The target is a helix-turn-helix transcriptional regulator from Phascolarctobacterium, possibly a single domain of it: MDKERTLMAQLIGEYIVSTRRDKHIRQYALAARADIPQRTLRTLEKGEVDISVYQLSRIVRALDEDMQSFWEELQKDMKVRE

The starting binder is a 119-residue nanobody: EVQLVESGGGLVQPGGSLRLSCAASGFKFRIASMSWVRQAPGKGLEWVATINGFGDDIDYVDSVKGRFTISRDNAKKSLYLQMNSLRAEDTAVYYCAKVIRVNRQILSRGQGTLVTVSS

Predicted structure:
């Protein structure tokens, strides 16, 4: 029932951590760029909470990425579940 | 579409070596965490090794430590497993897998390559 929601939260967290590390952005710096509390970013990165569309858009922009590319990557892993 | 194609399996004597390769396409390989998992005949999947996108966070199951080395080449979008000092119990189908690093959950895997270690 909530497997898809849990997977989505985990994939979003994985994407955020991997992308910011690839670009050499520390967690606190990303939180500052996205104008969200660092503790909020930490829980999002762990996949522990759902992200709002607004929070996601701020983070993706702060990573200098675009939402279309982000969603395309996410959907590749969500479709495995048919 | 995520695609993972394993190669390099074969028949080898105990104490021998093999190098497995995995060609990846259809996703951002550079940032993805990757694992090797294996399945011995009649058994379930066993996790073997995991490497993060940067190559700086690597872990192995205890039974292969010191004998197997996972590596990756992000420019070639390839994952590798160097297997040395092979034993009969290493006989399995080896799968390359895209995973969630924190829990090793398999997101995608290939069809596998058979490794047989036999006298």

All structures and binding outcomes here are computed rather than measured. Numbering runs sequentially along each chain and follows no antibody scheme.

The site is mostly helical, with the target's Leu11 amid acidic residues such as Glu14, Asp22 and Asp77. The binder's CDR1 reaches target Ser18, Asp22, Glu65, Glu73 and Lys76, CDR2 meets target Arg21 and Asp22, and CDR3 covers target Leu11, Glu14 and Asp77. Each design is built on and compared with the reference, the best design so far.

## Design 1: Ile100Leu

With Ile100Leu introduced, predicted affinity for the target rises. In CDR3, isoleucine rests against target Leu11, while leucine also reaches Gln10 and Glu14. Moving the side chain's branch outward probably fits the same hydrophobic bulk more snugly against the helix. This becomes the reference.

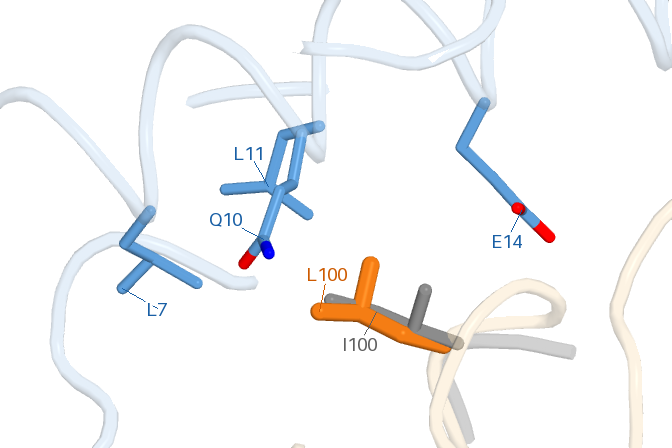
Ile100Leu, with the old side chain gray, the new one orange, and target Leu7, Gln10, Leu11 and Glu14 blue. These views use one predicted model apiece and draw its polar contacts as dashes; the description keeps to bonds found in a majority of the models.

## Design 2: Lys98Asp and Leu100Ser

The Lys98Asp and Leu100Ser replacements severely compromise predicted affinity. In the reference, CDR3's Lys98 forms a salt bridge with target Asp77, and Leu100 covers target Leu11. The variant cannot be placed reliably. Acid facing acid and lost hydrophobic cover are both plausible causes.

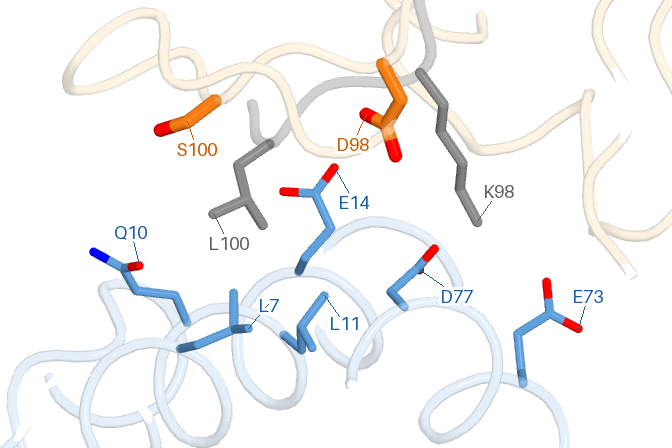
Lys98Asp and Leu100Ser laid onto the reference pose, near target Leu11 and Asp77.

## Design 3: Phe54Ile and Leu107Tyr

With Phe54Ile and Leu107Tyr, modelled affinity falls. CDR2's Phe54 lies across target Ser18, Arg21 and Asp22, whereas isoleucine only grazes Asp22. In CDR3, tyrosine keeps leucine's contacts with target Leu11 and Asp77, and binder Val2 picks up target Val80. The lost CDR2 packing is a likely cost, though neither replacement is tested alone.

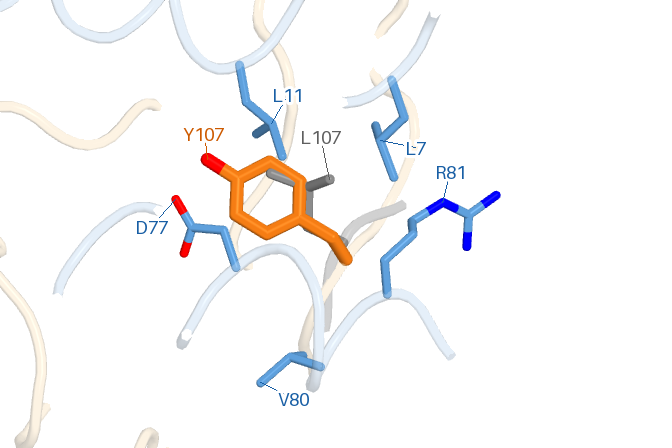
Leu107Tyr beside target Leu11, Asp77 and Val80.

## Design 4: Asn52Tyr and Lys98Asn

Incorporating Asn52Tyr and Lys98Asn is expected to reduce affinity sharply. CDR2's Asn52 only brushes target Arg21 in the reference, and no dependable pose emerges for the variant. A neutral asparagine at 98 cannot keep the salt bridge to target Asp77, but the bulky tyrosine could also contribute.

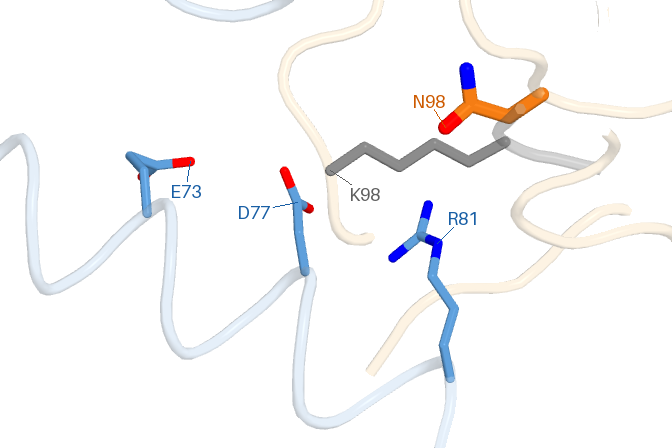
Lys98Asn with target Glu73, Asp77 and Arg81.

## Design 5: Phe27Ser and Ile31Lys

In this model, Phe27Ser and Ile31Lys appear to leave binding no better or worse. CDR1 position 27 stays marginal. Lys31 trades isoleucine's packing and backbone hydrogen bond to target Ser18 for a salt bridge with target Asp22. Binder Arg30 gives up its own bridge there and engages target Tyr15, Thr19 and Glu73, while binder Gly26 and Leu107 lose contacts. Gains and losses seem to cancel, and the reference stands.

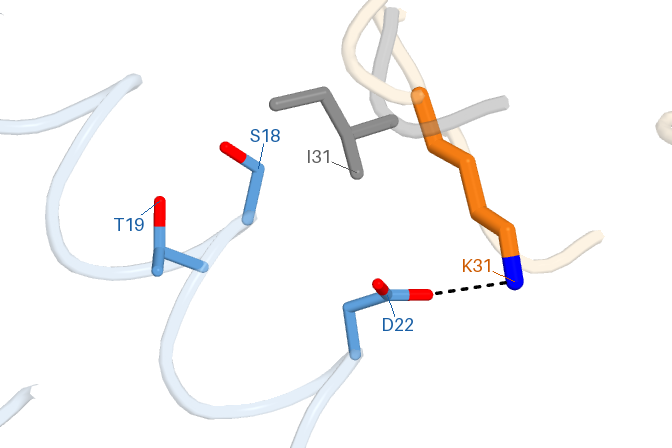
Ile31Lys beside target Ser18, Thr19 and Asp22.

## Design 6: Ile31Arg and Leu107Gly

With Ile31Arg and Leu107Gly introduced, computed affinity falls steeply. The reference sets Ile31 against target Ser18 and Asp22, and Leu107 against target Leu11 and Asp77, but the variant's placement is uncertain. Glycine probably leaves a gap over Leu11, although arginine's share cannot be separated.

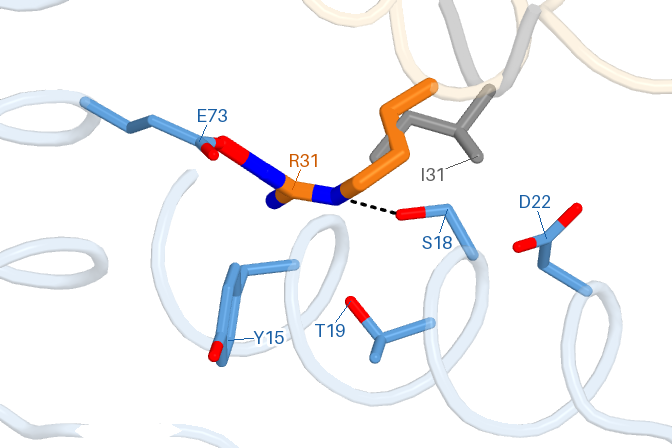
Ile31Arg with target Tyr15, Ser18 and Asp22.

## Design 7: Leu107Lys

The Leu107Lys replacement badly compromises predicted affinity. Lysine might seem a good partner for target Asp77, yet no convincing pose results. The original leucine also touches target Leu11, suggesting that this spot needs nonpolar surface more than another charge.

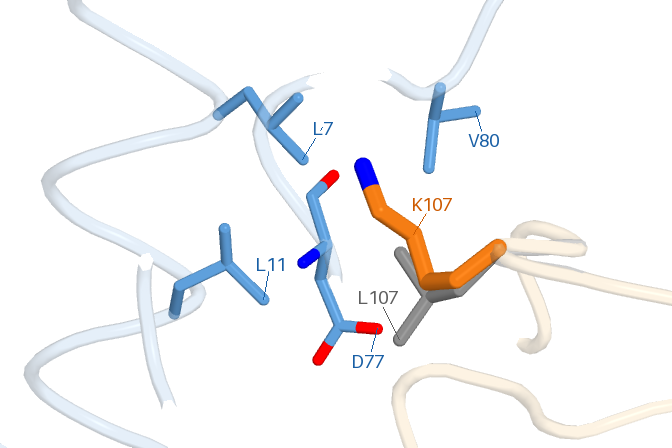
Leu107Lys laid onto the reference pose, near target Leu11 and Asp77.

## Design 8: Phe54Tyr and Arg101Glu

With Phe54Tyr and Arg101Glu, modelled affinity stays about where it was. Tyrosine keeps an aromatic ring on target Arg21 and Asp22 and hydrogen-bonds to the backbone of target Ser18. CDR3 position 101 holds target Glu14 through a backbone hydrogen bond, which survives the charge reversal. Neither replacement is kept.

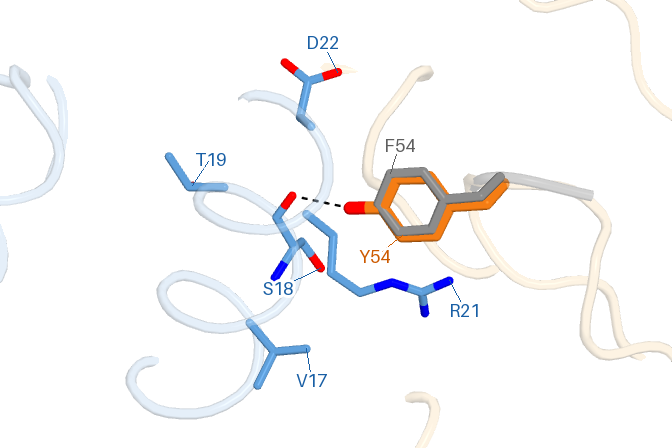
Phe54Tyr beside target Ser18, Arg21 and Asp22.

## Design 9: Lys98Tyr

Incorporating Lys98Tyr is predicted to reduce affinity greatly. Tyrosine has no positive charge to offer target Asp77, and the binder cannot be positioned with confidence. This time position 98 changes alone, strengthening the inference that its salt bridge anchors CDR3.

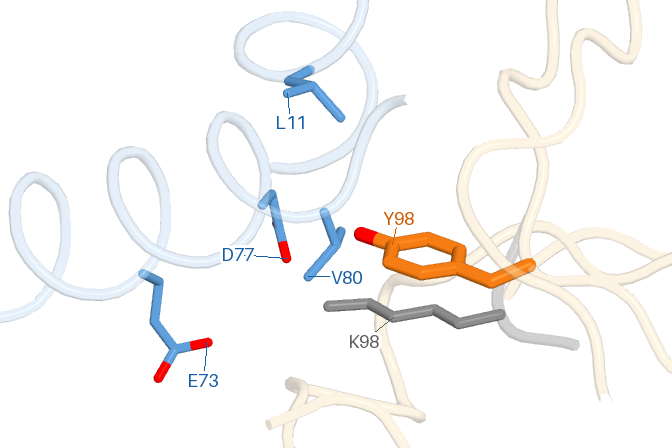
Lys98Tyr with target Leu11, Glu73 and Asp77.

## Design 10: Leu100Lys

In this model, Leu100Lys appears to leave the binder far worse at binding. Leucine's fit against target Gln10, Leu11 and Glu14 gives way to an uncertain pose. Burying a charge beside Leu11 probably costs more than pairing with Glu14 could repay.

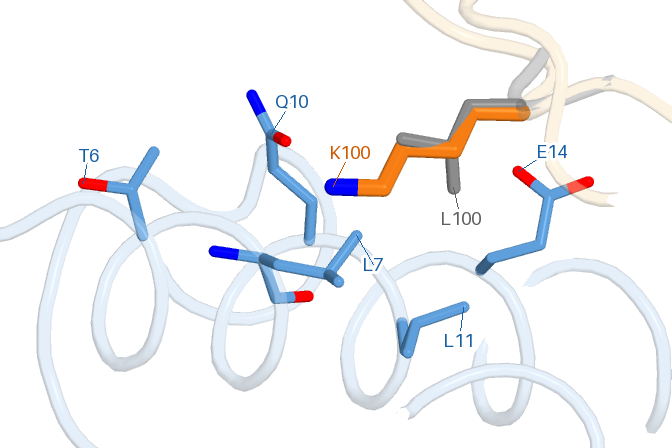
Leu100Lys laid onto the reference pose, near target Gln10, Leu11 and Glu14.

## Design 11: Gly26Tyr

With Gly26Tyr introduced, predicted affinity holds steady. This CDR1 position keeps its backbone hydrogen bond to target Lys76. A new salt bridge between binder Glu1 and target Lys79 brings no clear benefit, and the reference is unchanged.

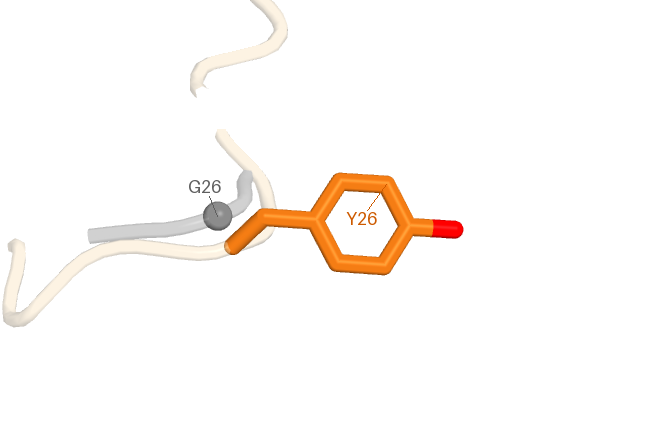
Gly26Tyr, with no target residue near enough to draw.

## Design 12: Ile31Tyr and Leu100Ile

The Ile31Tyr and Leu100Ile replacements compromise computed affinity. Tyr31 retains the contacts with target Ser18 and Asp22, adding packing on Thr19 and a hydrogen bond to Asp22. Ile100, however, keeps only target Gln10, letting go of Leu11 and Glu14. Design 1 points to this reversion as the likelier cause, though tyrosine's own effect is unknown.

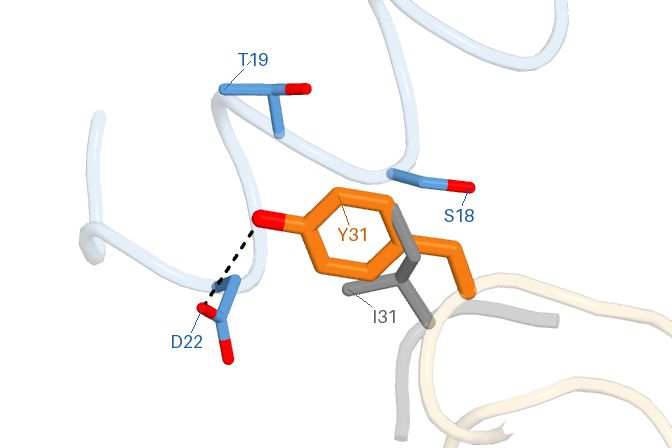
Ile31Tyr beside target Ser18, Thr19 and Asp22.

## Design 13: Gly26Phe

With Gly26Phe, expected affinity stays essentially where it was. The backbone hydrogen bond to target Lys76 again persists, and the ring finds no partner, so the side chain seems to matter little here. Glycine stays.

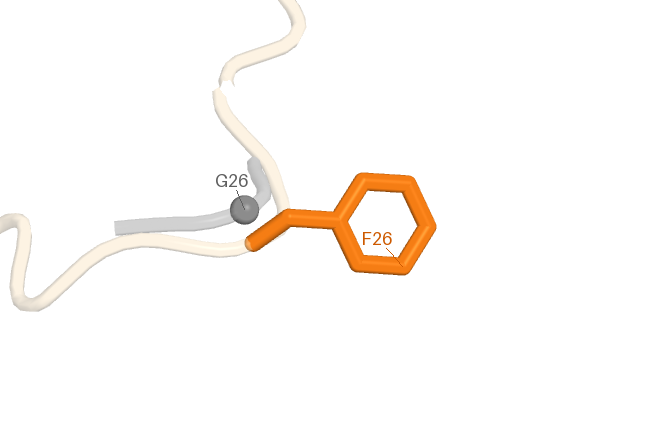
Gly26Phe, with no target residue within drawing range.

## Design 14: Leu107Glu and Ser108Met

Incorporating Leu107Glu and Ser108Met is predicted to reduce affinity drastically, and no reliable pose is found. Binder Ser108 only skims target Asp77 in the reference. Glutamate at 107 would put an acid beside that aspartate and remove hydrophobic contact with target Leu11, a plausible cause, although methionine may add to it.

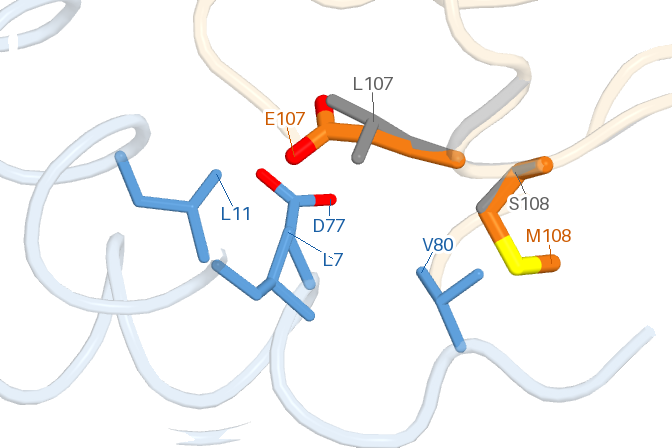
Leu107Glu and Ser108Met laid onto the reference pose, near target Leu11 and Asp77.

## Design 15: Arg101Gln

In this model, Arg101Gln appears to leave the binder better at binding. Both residues make the same backbone hydrogen bond to target Glu14, so the contacts do not explain the gain. Gln101 joins Leu100 in the new reference.

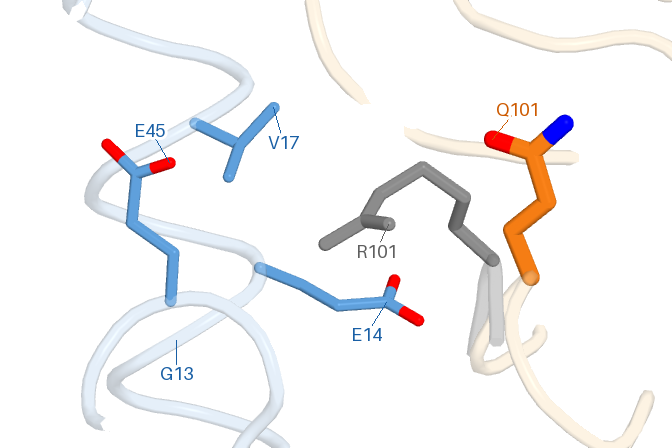
Arg101Gln with target Glu14, Val17 and Glu45.

## Design 16: Ile106Val

With Ile106Val introduced, computed affinity is about level. CDR3's Ile106 has no lasting contact with the target, while the smaller valine makes a backbone hydrogen bond to target Arg81. That bond, near the target's chain end, apparently adds little, and valine is not kept.

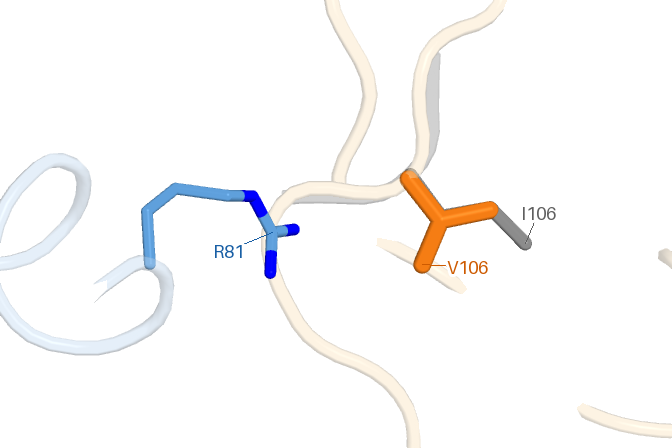
Ile106Val beside target Arg81.

## Design 17: Gln105Leu

The Gln105Leu replacement leaves predicted affinity much the same. CDR3's Gln105 lightly touches target Leu7 and Gln10, and leucine merely grazes Leu7. It probably buries too little surface to profit from being hydrophobic, and the reference stands.

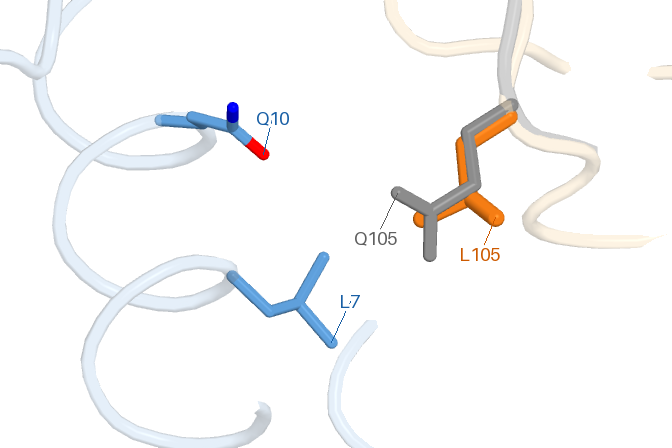
Gln105Leu with target Leu7 and Gln10.

## Design 18: Gln105Tyr

With Gln105Tyr, modelled affinity hardly moves. The ring turns glutamine's glancing contact into packing against target Leu7, and binder Lys28 gains a backbone hydrogen bond to target Glu73. Added contacts do not guarantee a better prediction, and glutamine remains.

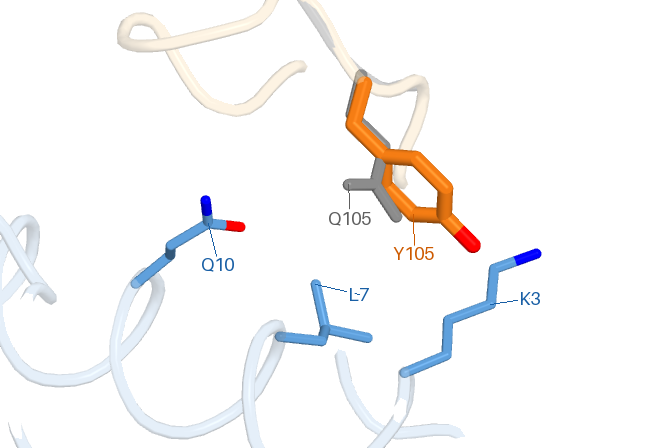
Gln105Tyr with target Lys3, Leu7 and Gln10.

## Design 19: Gly53Pro and Val102Ile

Incorporating Gly53Pro and Val102Ile is expected to boost affinity greatly. In CDR2, glycine has no stable target contact and proline just brushes target Ser18. In CDR3, isoleucine keeps valine's backbone hydrogen bond to target Glu14. Binder Lys28 gains a backbone bond to target Glu73, but did so in design 18 without benefit, so the contacts explain little. Proline may stiffen its loop, or isoleucine may fill space better, but neither can be credited alone. Both are kept.

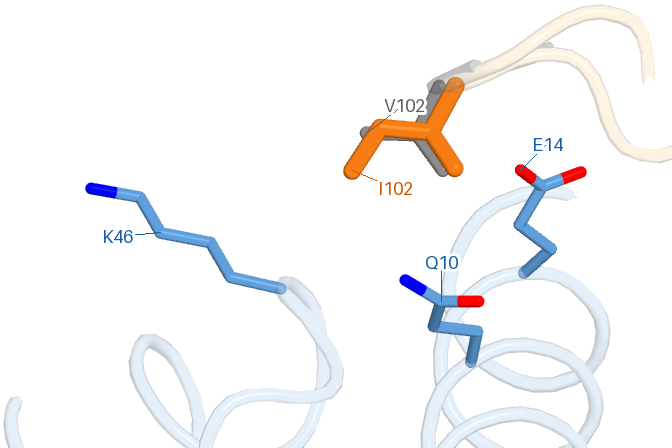
Val102Ile with target Gln10, Glu14 and Lys46.

## What the target wants

The best design carries Gly53Pro, Ile100Leu, Arg101Gln and Val102Ile. Its interface is confidently modelled, and it is predicted to bind far better than the starting nanobody.

Its sequence is: EVQLVESGGGLVQPGGSLRLSCAASGFKFRIASMSWVRQAPGKGLEWVATINPFGDDIDYVDSVKGRFTISRDNAKKSLYLQMNSLRAEDTAVYYCAKVLQINRQILSRGQGTLVTVSS

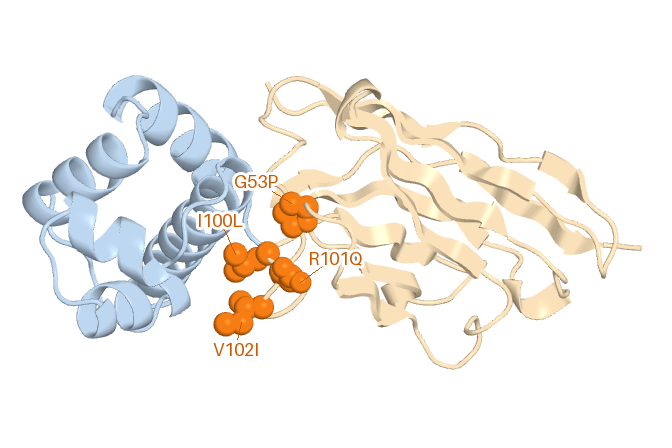
The whole final complex, with the target pale blue, the binder pale orange and side chains that differ from the start as orange spheres.

The predictions favor a CDR3 with lysine at 98 to pair with target Asp77, and leucines at 100 and 107 to cover target Leu11. They prefer glutamine to arginine at binder position 101, and favor Pro53 with Ile102 as a pair. An aromatic ring at 54 seems to suit target Arg21 and Asp22. Binder Ile31 packs nearby, while Lys28, Arg30 and Asp56, never varied, form salt bridges to target Glu65, Asp22 and Arg21 respectively.

Binder positions 26, 105 and 106 tolerate the replacements tried without clear gain. What the predictions disfavor is losing Lys98 or putting a charge at 100 or 107, and probably shrinking those leucines too. Acidic as this site is, the patch around target Leu11 appears to want hydrophobic partners.